# Tuning a minibinder against a Clostridium YgjP-like protein

The target was a YgjP-like metallopeptidase domain-containing protein from Clostridium.

Target sequence: MNFNYKVIVSKRRKTVRIKIASEKEIIIYSPYKISNKEAEAIINSNIKQIEKLRDKLAKLRGPSILERGWLYILGEKVPITTIEKKEEKISLKYDGQRVYLSMNPNHNQDEVRELIKKWYKKIAKEYLIRLTVEMAEKYHFTVNSVRIKDVKTRWGSCSSKRNINLSYKLIMAPKEVIEYVIVHELCHLKEMNHSEKFWKEVYNIIPNYKVYLEHLKKLGHNYEV

Starting binder: DPPLEPSMIPRPDGSRRIRFRGNYKNIDERVHRFALEYGKTEEGRRVIRELWRVLDEHPEVFRRLERSKPGETVTIEVSKDGSVSIIVKEKEQ

Computed backbone of the complex, before any changes:
């Protein structure tokens, strides 16, 4: 069998459904538990339709990071140099101007994407936490904790317990935009709601904050892995 | 502020030293942080590239840094021919 698959059982379902999760991963939703033999039979009996949908999915995704040859770091398009190694382990090394990606040429796009995502989280953690602590001190905010998360719907959050969370994807944005998001979350320590008073606090620190808000609105969707 | 590290120190015999302070577990993360902060100059990039090369070509350096303790100074001496030796000293007062 040329596909990875998993079965998700939900008693609420009436029928078996096949979802193409990636070029190599199939999810079978079933109202009841099915054996591996049954799962393989389902896939094989639908193989032409599955392959057609995979091809359509690949066309809709656009070029991969490797195909375009660059990735965002601090708002800049940083070129990638690929170094072929027969070892299975993939690594990324950034020198301030270029990323060097060591990989086996047989690695698939999803494996590369997950490595790049993991790498982004790693480098974002040190940078974003340090910058947040420095800015909290500069602008006289008391912060309980700062954490970096994989959040899909927002760039940051602030809890009533003074815990700041930032999306790791923020490392891809220009430094000024990162600083705006940090200030936005710090100002929630004074005003939890997006009142006029909240925006006045933001304005007092970054008078031109609307430039960065518009940047995220217009360009933030580009900061994806 | 002093350079966080690593820094490269030339020696009279043509060798050079790359010095690490303190505990350097997760050394790859620290080198990336230097790249983000100091990689905007060619001199900074040269140090970062040399460090990556040493870590890649000399896995014994990587392993020693991963075992470093607070208060240790780990010095990597790179000879003219590219060979590497590791010098470890306890921090003095």
């Amino acid at each position: 069998m040329n596909f990875n698959y998993k079965v998700i059982v939900s008693k609420r379902r009436k029928t078996v459904r096949i979802k193409i999760a990636s070029e190599k991963e199939i999810i079978i939703y079933s109202p009841y538990k099915i054996s591996n033999k049954e799962a393989e039979a389902i896939i094989n009996s639908n193989i032409k339709q599955i392959e057609k949908l995979r091809d359509k999915l690949a066309k809709l995704r656009g070029p991969s990071i490797l195909e375009r040859g660059w990735l965002y770091i601090l708002g800049e398009k940083v070129p990638i140099t690929t170094i072929e190694k027969k070892e299975e382990k993939i690594s990324l090394k950034y020198d301030g101007q270029r990323v060097y990606l060591s990989m086996n040429p047989n690695h698939n796009q999803d494996e590369v994407r997950e490595l790049i995502k993991k790498w982004y989280k790693k480098i974002a953690k040190e940078y974003l936490i340090r910058l947040t602590v420095e800015m909290a001190e500069k602008y006289h905010f008391t912060v309980n904790s700062v954490r970096i998360k994989d959040v899909k719907t927002r760039w940051g959050s602030c809890s009533s317990k003074r815990n700041i969370n930032l999306s790791y994807k923020l490392i891809m944005a220009p430094k000024e935009v990162i600083e705006y998001v940090i200030v936005h979350e710090l100002c929630h320590l004074k005003e939890m709601n997006h009142s006029e008073k909240f925006w006045k606090e933001v304005y007092n620190i970054i008078p031109n904050y609307k430039v960065y808000l518009e940047h995220l609105k217009k360009l933030g969707h580009n900061y994806e892995v | 502020d002093p350079p966080l590290e690593p820094s490269m120190i030339p020696r009279p015999d043509g060798s050079r030293r790359i010095r690490f302070r303190g505990n350097y577990k997760n050394i790859d993360e620290r080198v990336h942080r230097f790249a983000l902060e100091y990689g905007k100059t060619e001199e900074g990039r040269r140090v970062i590239r040399e460090l990556w090369r040493v870590l890649d070509e000399h896995p014994e350096v990587f392993r020693r840094l991963e075992r470093s303790k607070p208060g240790e100074t780990v010095t990597i001496e790179v000879s003219k021919d590219g060979s590497v030796s590791i010098i470890v000293k306890e921090k003095e007062q």

All structures and outcomes here were predicted by computer, and none was measured in the lab.

## Trial 1: R30Y, A35M, E37W, R45T

In the starting binder, A35 lay against target Y94 and D95, E37 paired with target R130, R45 rested on target Q97, and R30 grazed target E126. Computed binding went down sharply. No reliable bound arrangement emerged, so the loss could not be traced to any one change.

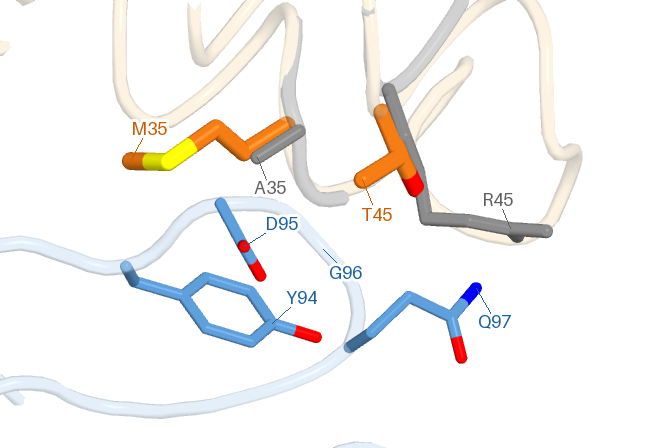
A35M and R45T beside target Y94, D95, G96 and Q97, with old side chains gray, new ones orange and target residues blue. Here and below, any dashes link polar atoms that lie close in one sampled model; a bond that most other predictions lack is treated as absent in the text.

## Trial 2: P6V, W52P, H58D, S68R

Of these binder residues, only W52 had steady partners, lying against target K93 and hydrogen-bonding to the target's Y94 backbone. The set was predicted to be severely damaging, and the binder could not be placed with confidence. Proline was a plausible culprit, since it removed the indole and could have disrupted helix 2.

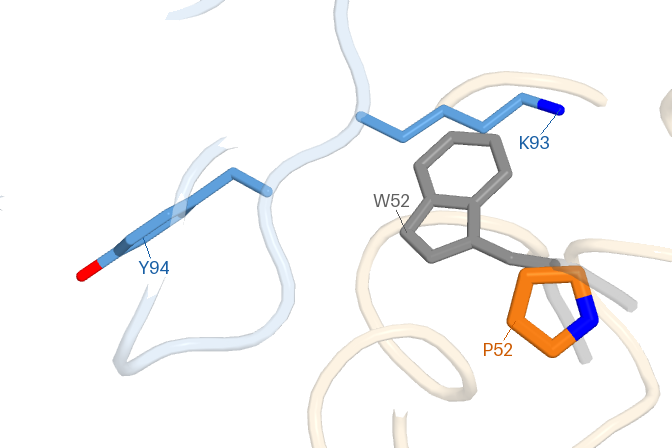
W52P overlaid on the earlier design's pose, with target K93 and Y94.

## Trial 3: K25S, E29Q, R33L, F62A

On binder helix 1, E29 touched target K122 but sat near the similarly charged E126. Binder R33 formed a salt bridge with that glutamate, close to the target's positive R130. Binder K25 and F62 had no steady contacts.

The result was a predicted gain, and this became the best design so far. Q29 hydrogen-bonded to target E126 and the K122 backbone, while L33 settled against target E126 and Y127. Relief of charge repulsion probably helped, though no change was tested alone.

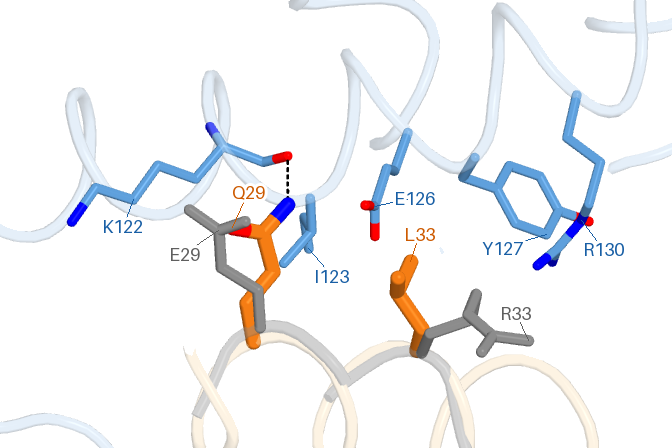
R33L and E29Q with target K122, I123, E126, Y127 and R130.

## Trial 4: H32M

Binder H32, on helix 1, lay against target Y94 and W119 and hydrogen-bonded to W119 and the backbone of L92 and Y94. Methionine was computed to be unfavorable. It kept the aromatic neighbors and reached target I123 but made no hydrogen bonds, suggesting that nonpolar contact could not replace histidine's polar interactions.

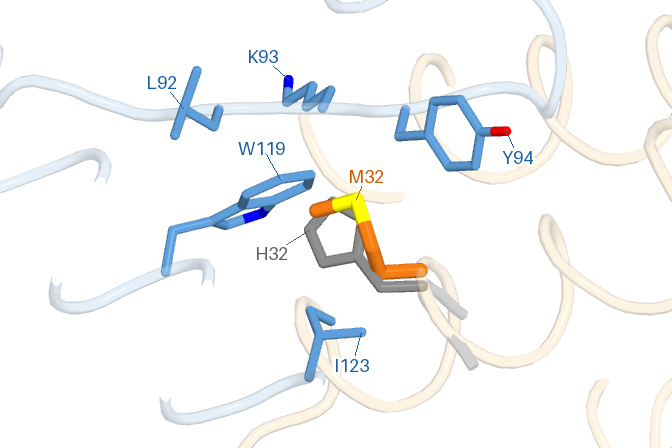
H32M among target L92, K93, Y94, W119 and I123.

## Trial 5: P6V, S85T

Neither P6, in binder strand 1, nor S85, in strand 4, touched the target consistently. Computed binding went up, and both changes were carried forward. The new residues also lacked steady contacts. Elsewhere, binder L33 reached target I123, and binder E37 lost its salt bridge to target R130. These shifts did not clearly explain the gain, although valine and threonine generally suit strands and may have steadied the fold.

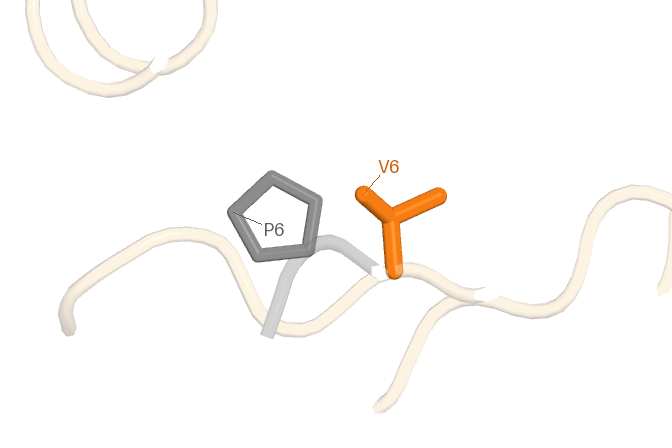
P6V, with no target residue near enough to draw.

## Trial 6: L36M, R45K

Binder L36, on helix 1, nestled among target L74, I123 and Y127, while R45, on helix 2, leaned on target Q97. The pair was expected to hurt binding. M36 additionally reached target Y94 and I171, and K45 still touched target Q97. However, binder L33 left target Y127, and binder R49 lost its salt bridge to target D95. Those losses may have outweighed the added contacts.

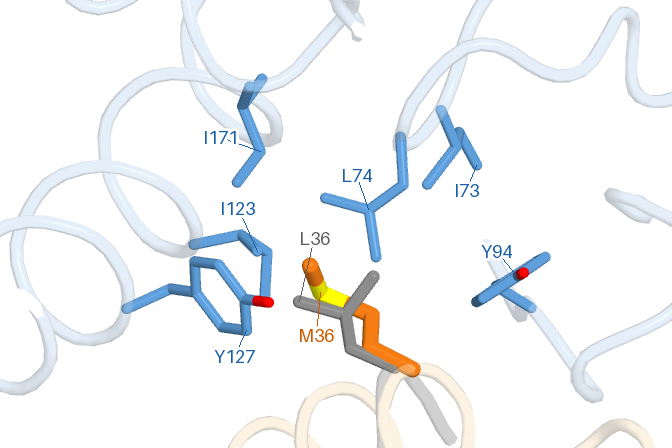
L36M with target I73, L74, Y94, I123, Y127 and I171.

## Trial 7: F20L

F20, in binder strand 2, had no lasting contact with the target. Leucine was predicted to be advantageous and joined the best design so far. It made no steady contact either, but binder D56 gained a salt bridge to target K85. A smaller side chain might have let the helices settle differently, though the contacts left the cause uncertain.

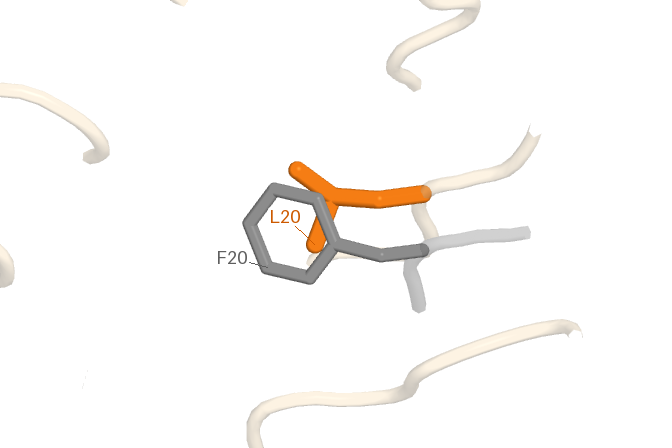
F20L, with no target residue within drawing range.

## Trial 8: G22S, Q29E, H32K, R49E

Binder Q29 hydrogen-bonded to target K122 and E126, and H32 to target L92, Y94 and W119. Binder R49 paired with target D95, while G22 sat in a loop without steady contacts. A large predicted loss followed, with no dependable model of the complex. Placing glutamates near target E126 and D95 probably introduced repulsion, and lysine was unlikely to reproduce histidine's bonding geometry.

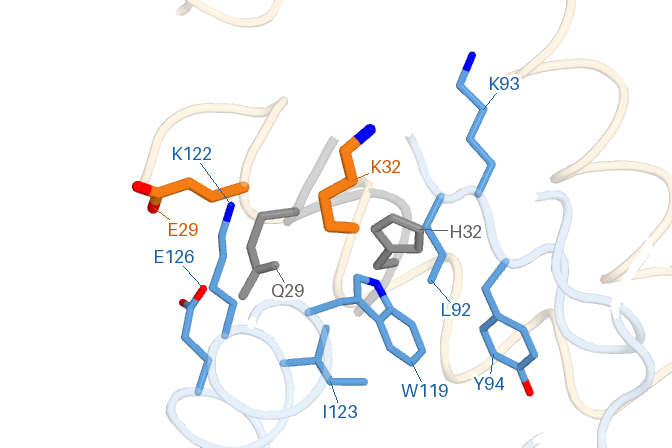
H32K and Q29E overlaid on the earlier pose, with target L92, Y94, W119, K122 and E126.

## Trial 9: G39H, K40W, I48N, W52R

In a binder loop, G39 skimmed target D95 and G96, and K40 had no steady partner. On helix 2, I48 touched target D95, and W52 engaged target K93 and Y94. The combination was computed to be highly unfavorable, and no convincing binding position remained. Arginine near target K93 could have been repelled, but the other changes may have mattered as much.

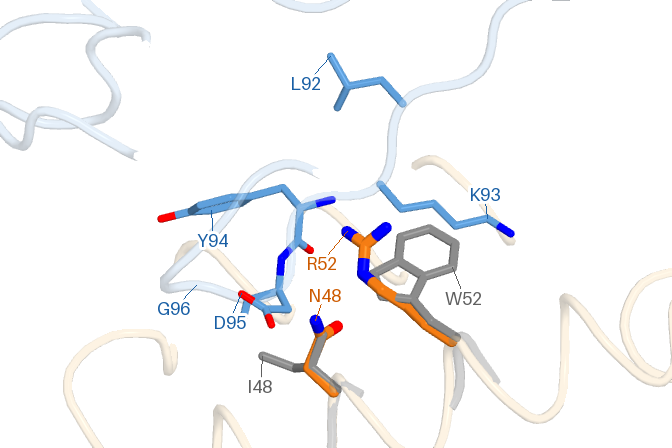
W52R and I48N overlaid on the earlier pose, along target L92 to G96.

## Trial 10: Q29H, G39S

Binder Q29 bonded to target E126 and the K122 backbone, while binder G39 only brushed target D95 and G96. Computed binding went down. H29 kept a hydrogen bond to target E126 but lost the backbone one, and S39 pressed on target G96. Binder H32 also lost its bond to target L92, so either larger residue may have nudged helix 1 out of position.

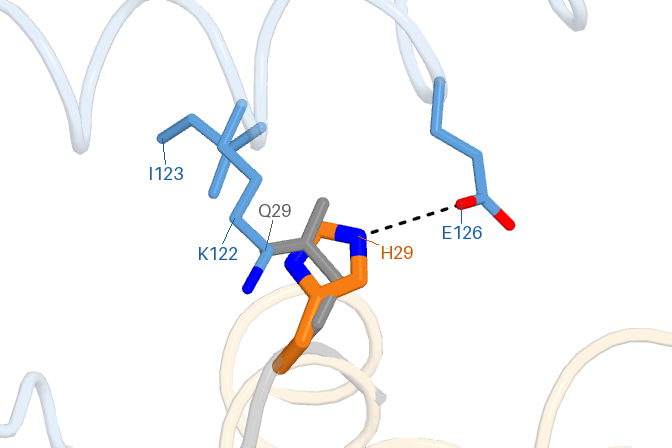
Q29H with target K122, I123 and E126.

## Trial 11: R49E

On helix 2, binder R49 made a salt bridge to target D95 and a hydrogen bond to target Q97. Reversing its charge was predicted to be damaging. E49 lost both interactions and put a negative charge beside target D95, the likely reason for the decline. New contacts elsewhere, including a salt bridge from binder K40 to target E76, did not compensate.

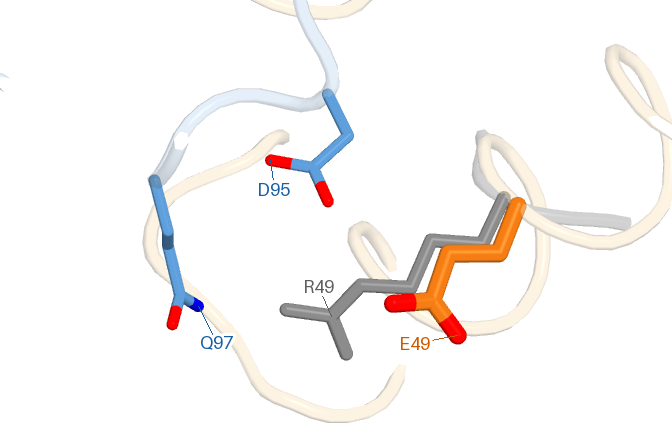
R49E beside target D95 and Q97.

## Trial 12: H32D

In the best design so far, binder H32 fitted against target L92, K93, Y94 and W119. Aspartate brought a predicted loss. It still hydrogen-bonded to target W119 and the Y94 backbone, but gave up the L92 bond and the close fit along that strand. Together with the methionine result, this suggested that the site rewarded both the ring's shape and its hydrogen bonding.

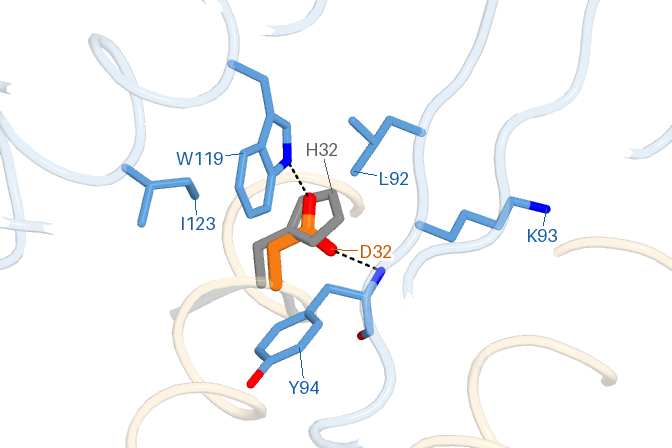
H32D with target L92, K93, Y94, W119 and I123.

## Trial 13: R30N, H32F, G39A, W52R

By this stage, binder R30 paired with target E126. H32 bridged target L92, Y94 and W119, G39 lay near target G96, and W52 covered target K93. Together, the changes were expected to hurt badly.

N30 lost the salt bridge, and A39 touched target G96. F32 contacted target I73, Y94, W119 and I123 without hydrogen bonds, while R52 brought positive charge next to target K93. Missing polar bonds and added repulsion probably acted together.

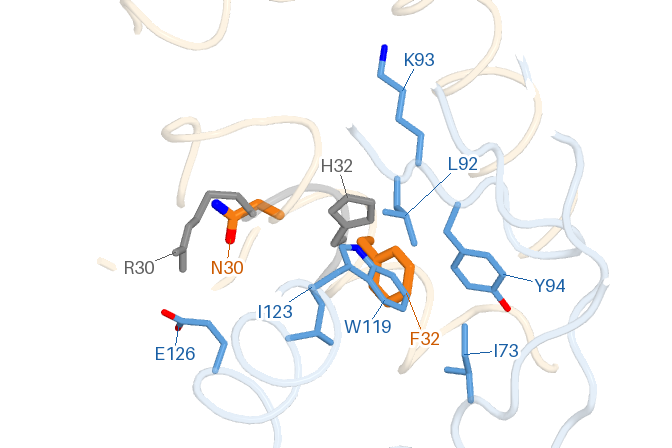
H32F and R30N with target I73, L92, Y94, W119, I123 and E126.

## Trial 14: A35L

The methyl group of binder A35, on helix 1, rested on target Y94. With this single change, computed binding fell steeply. Leucine spread across target Y94, D95 and G96, but binder H32 lost its hold on target L92, and binder L36 separated from target Y94. The extra bulk seemed to wedge the helix away from the target strand.

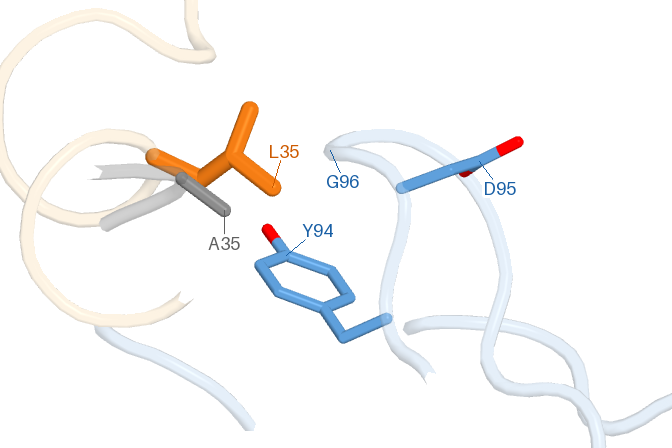
A35L against target Y94, D95 and G96.

## Trial 15: Q29I, R45D, R49E, W52F

Binder Q29 engaged target K122 and E126, while R45, R49 and W52 lined the target stretch from K93 to Q97. The predicted loss was large. The binder was modelled on a different surface, with F52 against target R17 and K19, E49 at target S10 and Y29, and I29 loosely near target L53. Removing so many polar interactions probably made the original site unattractive.

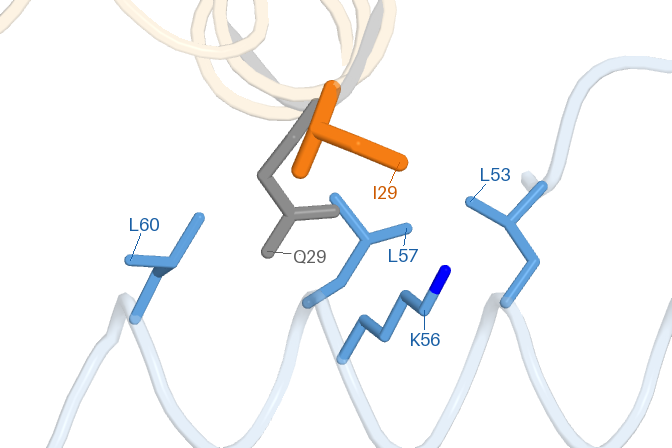
Q29I, with the old binder overlaid on the new pose, near target L53, K56, L57 and L60.

## Trial 16: L36A, R49Y

Binder L36 filled the space among target L74, Y94, I123 and Y127, and binder R49 held target D95 and Q97. This pair was computed to be strongly unfavorable. A36 scarcely reached the target, and Y49 hydrogen-bonded to target D95 without a salt bridge. Binder Q29 and H32 also lost hydrogen bonds. An underfilled hydrophobic patch and the missing charge pair were both plausible causes.

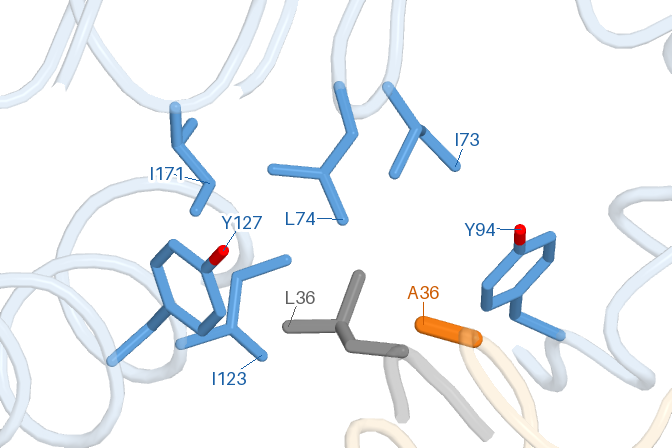
L36A with target I73, L74, Y94, I123, Y127 and I171.

## Trial 17: L33I, L36M

Binder L33 lay against target E126 and Y127, and binder L36 against target L74, Y94, I123 and Y127. The changes were predicted to be damaging. I33 traded target Y127 for I123, and M36 extended to target I171. As in trial 6, methionine came with a loss of contact between binder position 33 and target Y127. That may have mattered, but L36M was never tested alone.

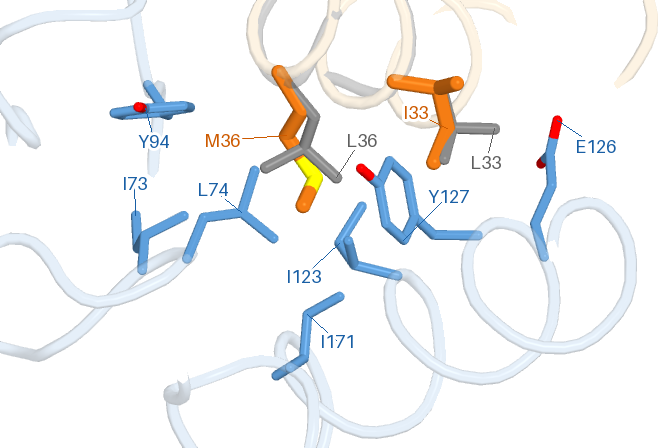
L36M and L33I with target L74, Y94, I123, E126, Y127 and I171.

## The best design and what this target wants

The overall best came from trial 7 and carried P6V, F20L, K25S, E29Q, R33L, F62A and S85T. Its predicted binding was far better than the starting binder's, and its interface was modelled with confidence.

Final sequence: DPPLEVSMIPRPDGSRRIRLRGNYSNIDQRVHLFALEYGKTEEGRRVIRELWRVLDEHPEVARRLERSKPGETVTIEVSKDGSVTIIVKEKEQ

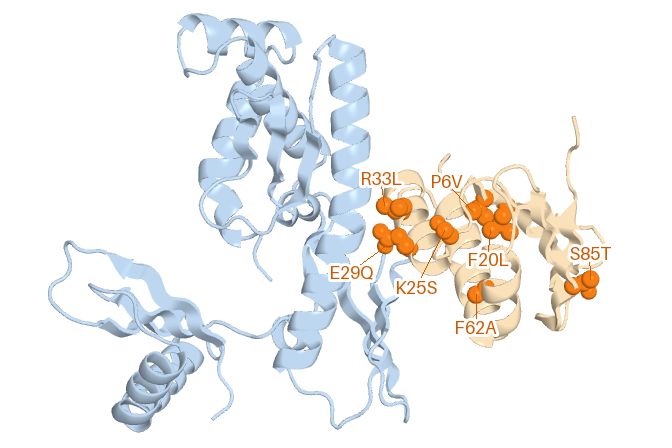
The final complex, with the target pale blue, the binder pale orange and side chains that differ from the start as orange spheres.

On binder helix 1, the predictions favored histidine at 32, where it combined a close fit with hydrogen bonds to target L92, Y94 and W119, and a small residue at 35 against target Y94. Single changes supported both preferences. Grouped changes pointed to neutral, polar glutamine at 29 beside target E126, and to leucines at 33 and 36 around target Y127.

On helix 2, the predictions favored arginine at 49 opposite target D95. The best design also kept W52 against target K93 and Y94, I48 on target D95, R45 on target Q97, and D56 paired with target K85 and K93, although none of these was tested separately. Strand positions away from the interface offered predicted gains too.

The predictions argued against like charges near target D95, E126 or K93, and against bulk at binder position 35, a very short side chain at 36 or proline within helix 2. Above all, they favored preserving the hydrogen bonds and fit around binder H32 over simply touching more of the target.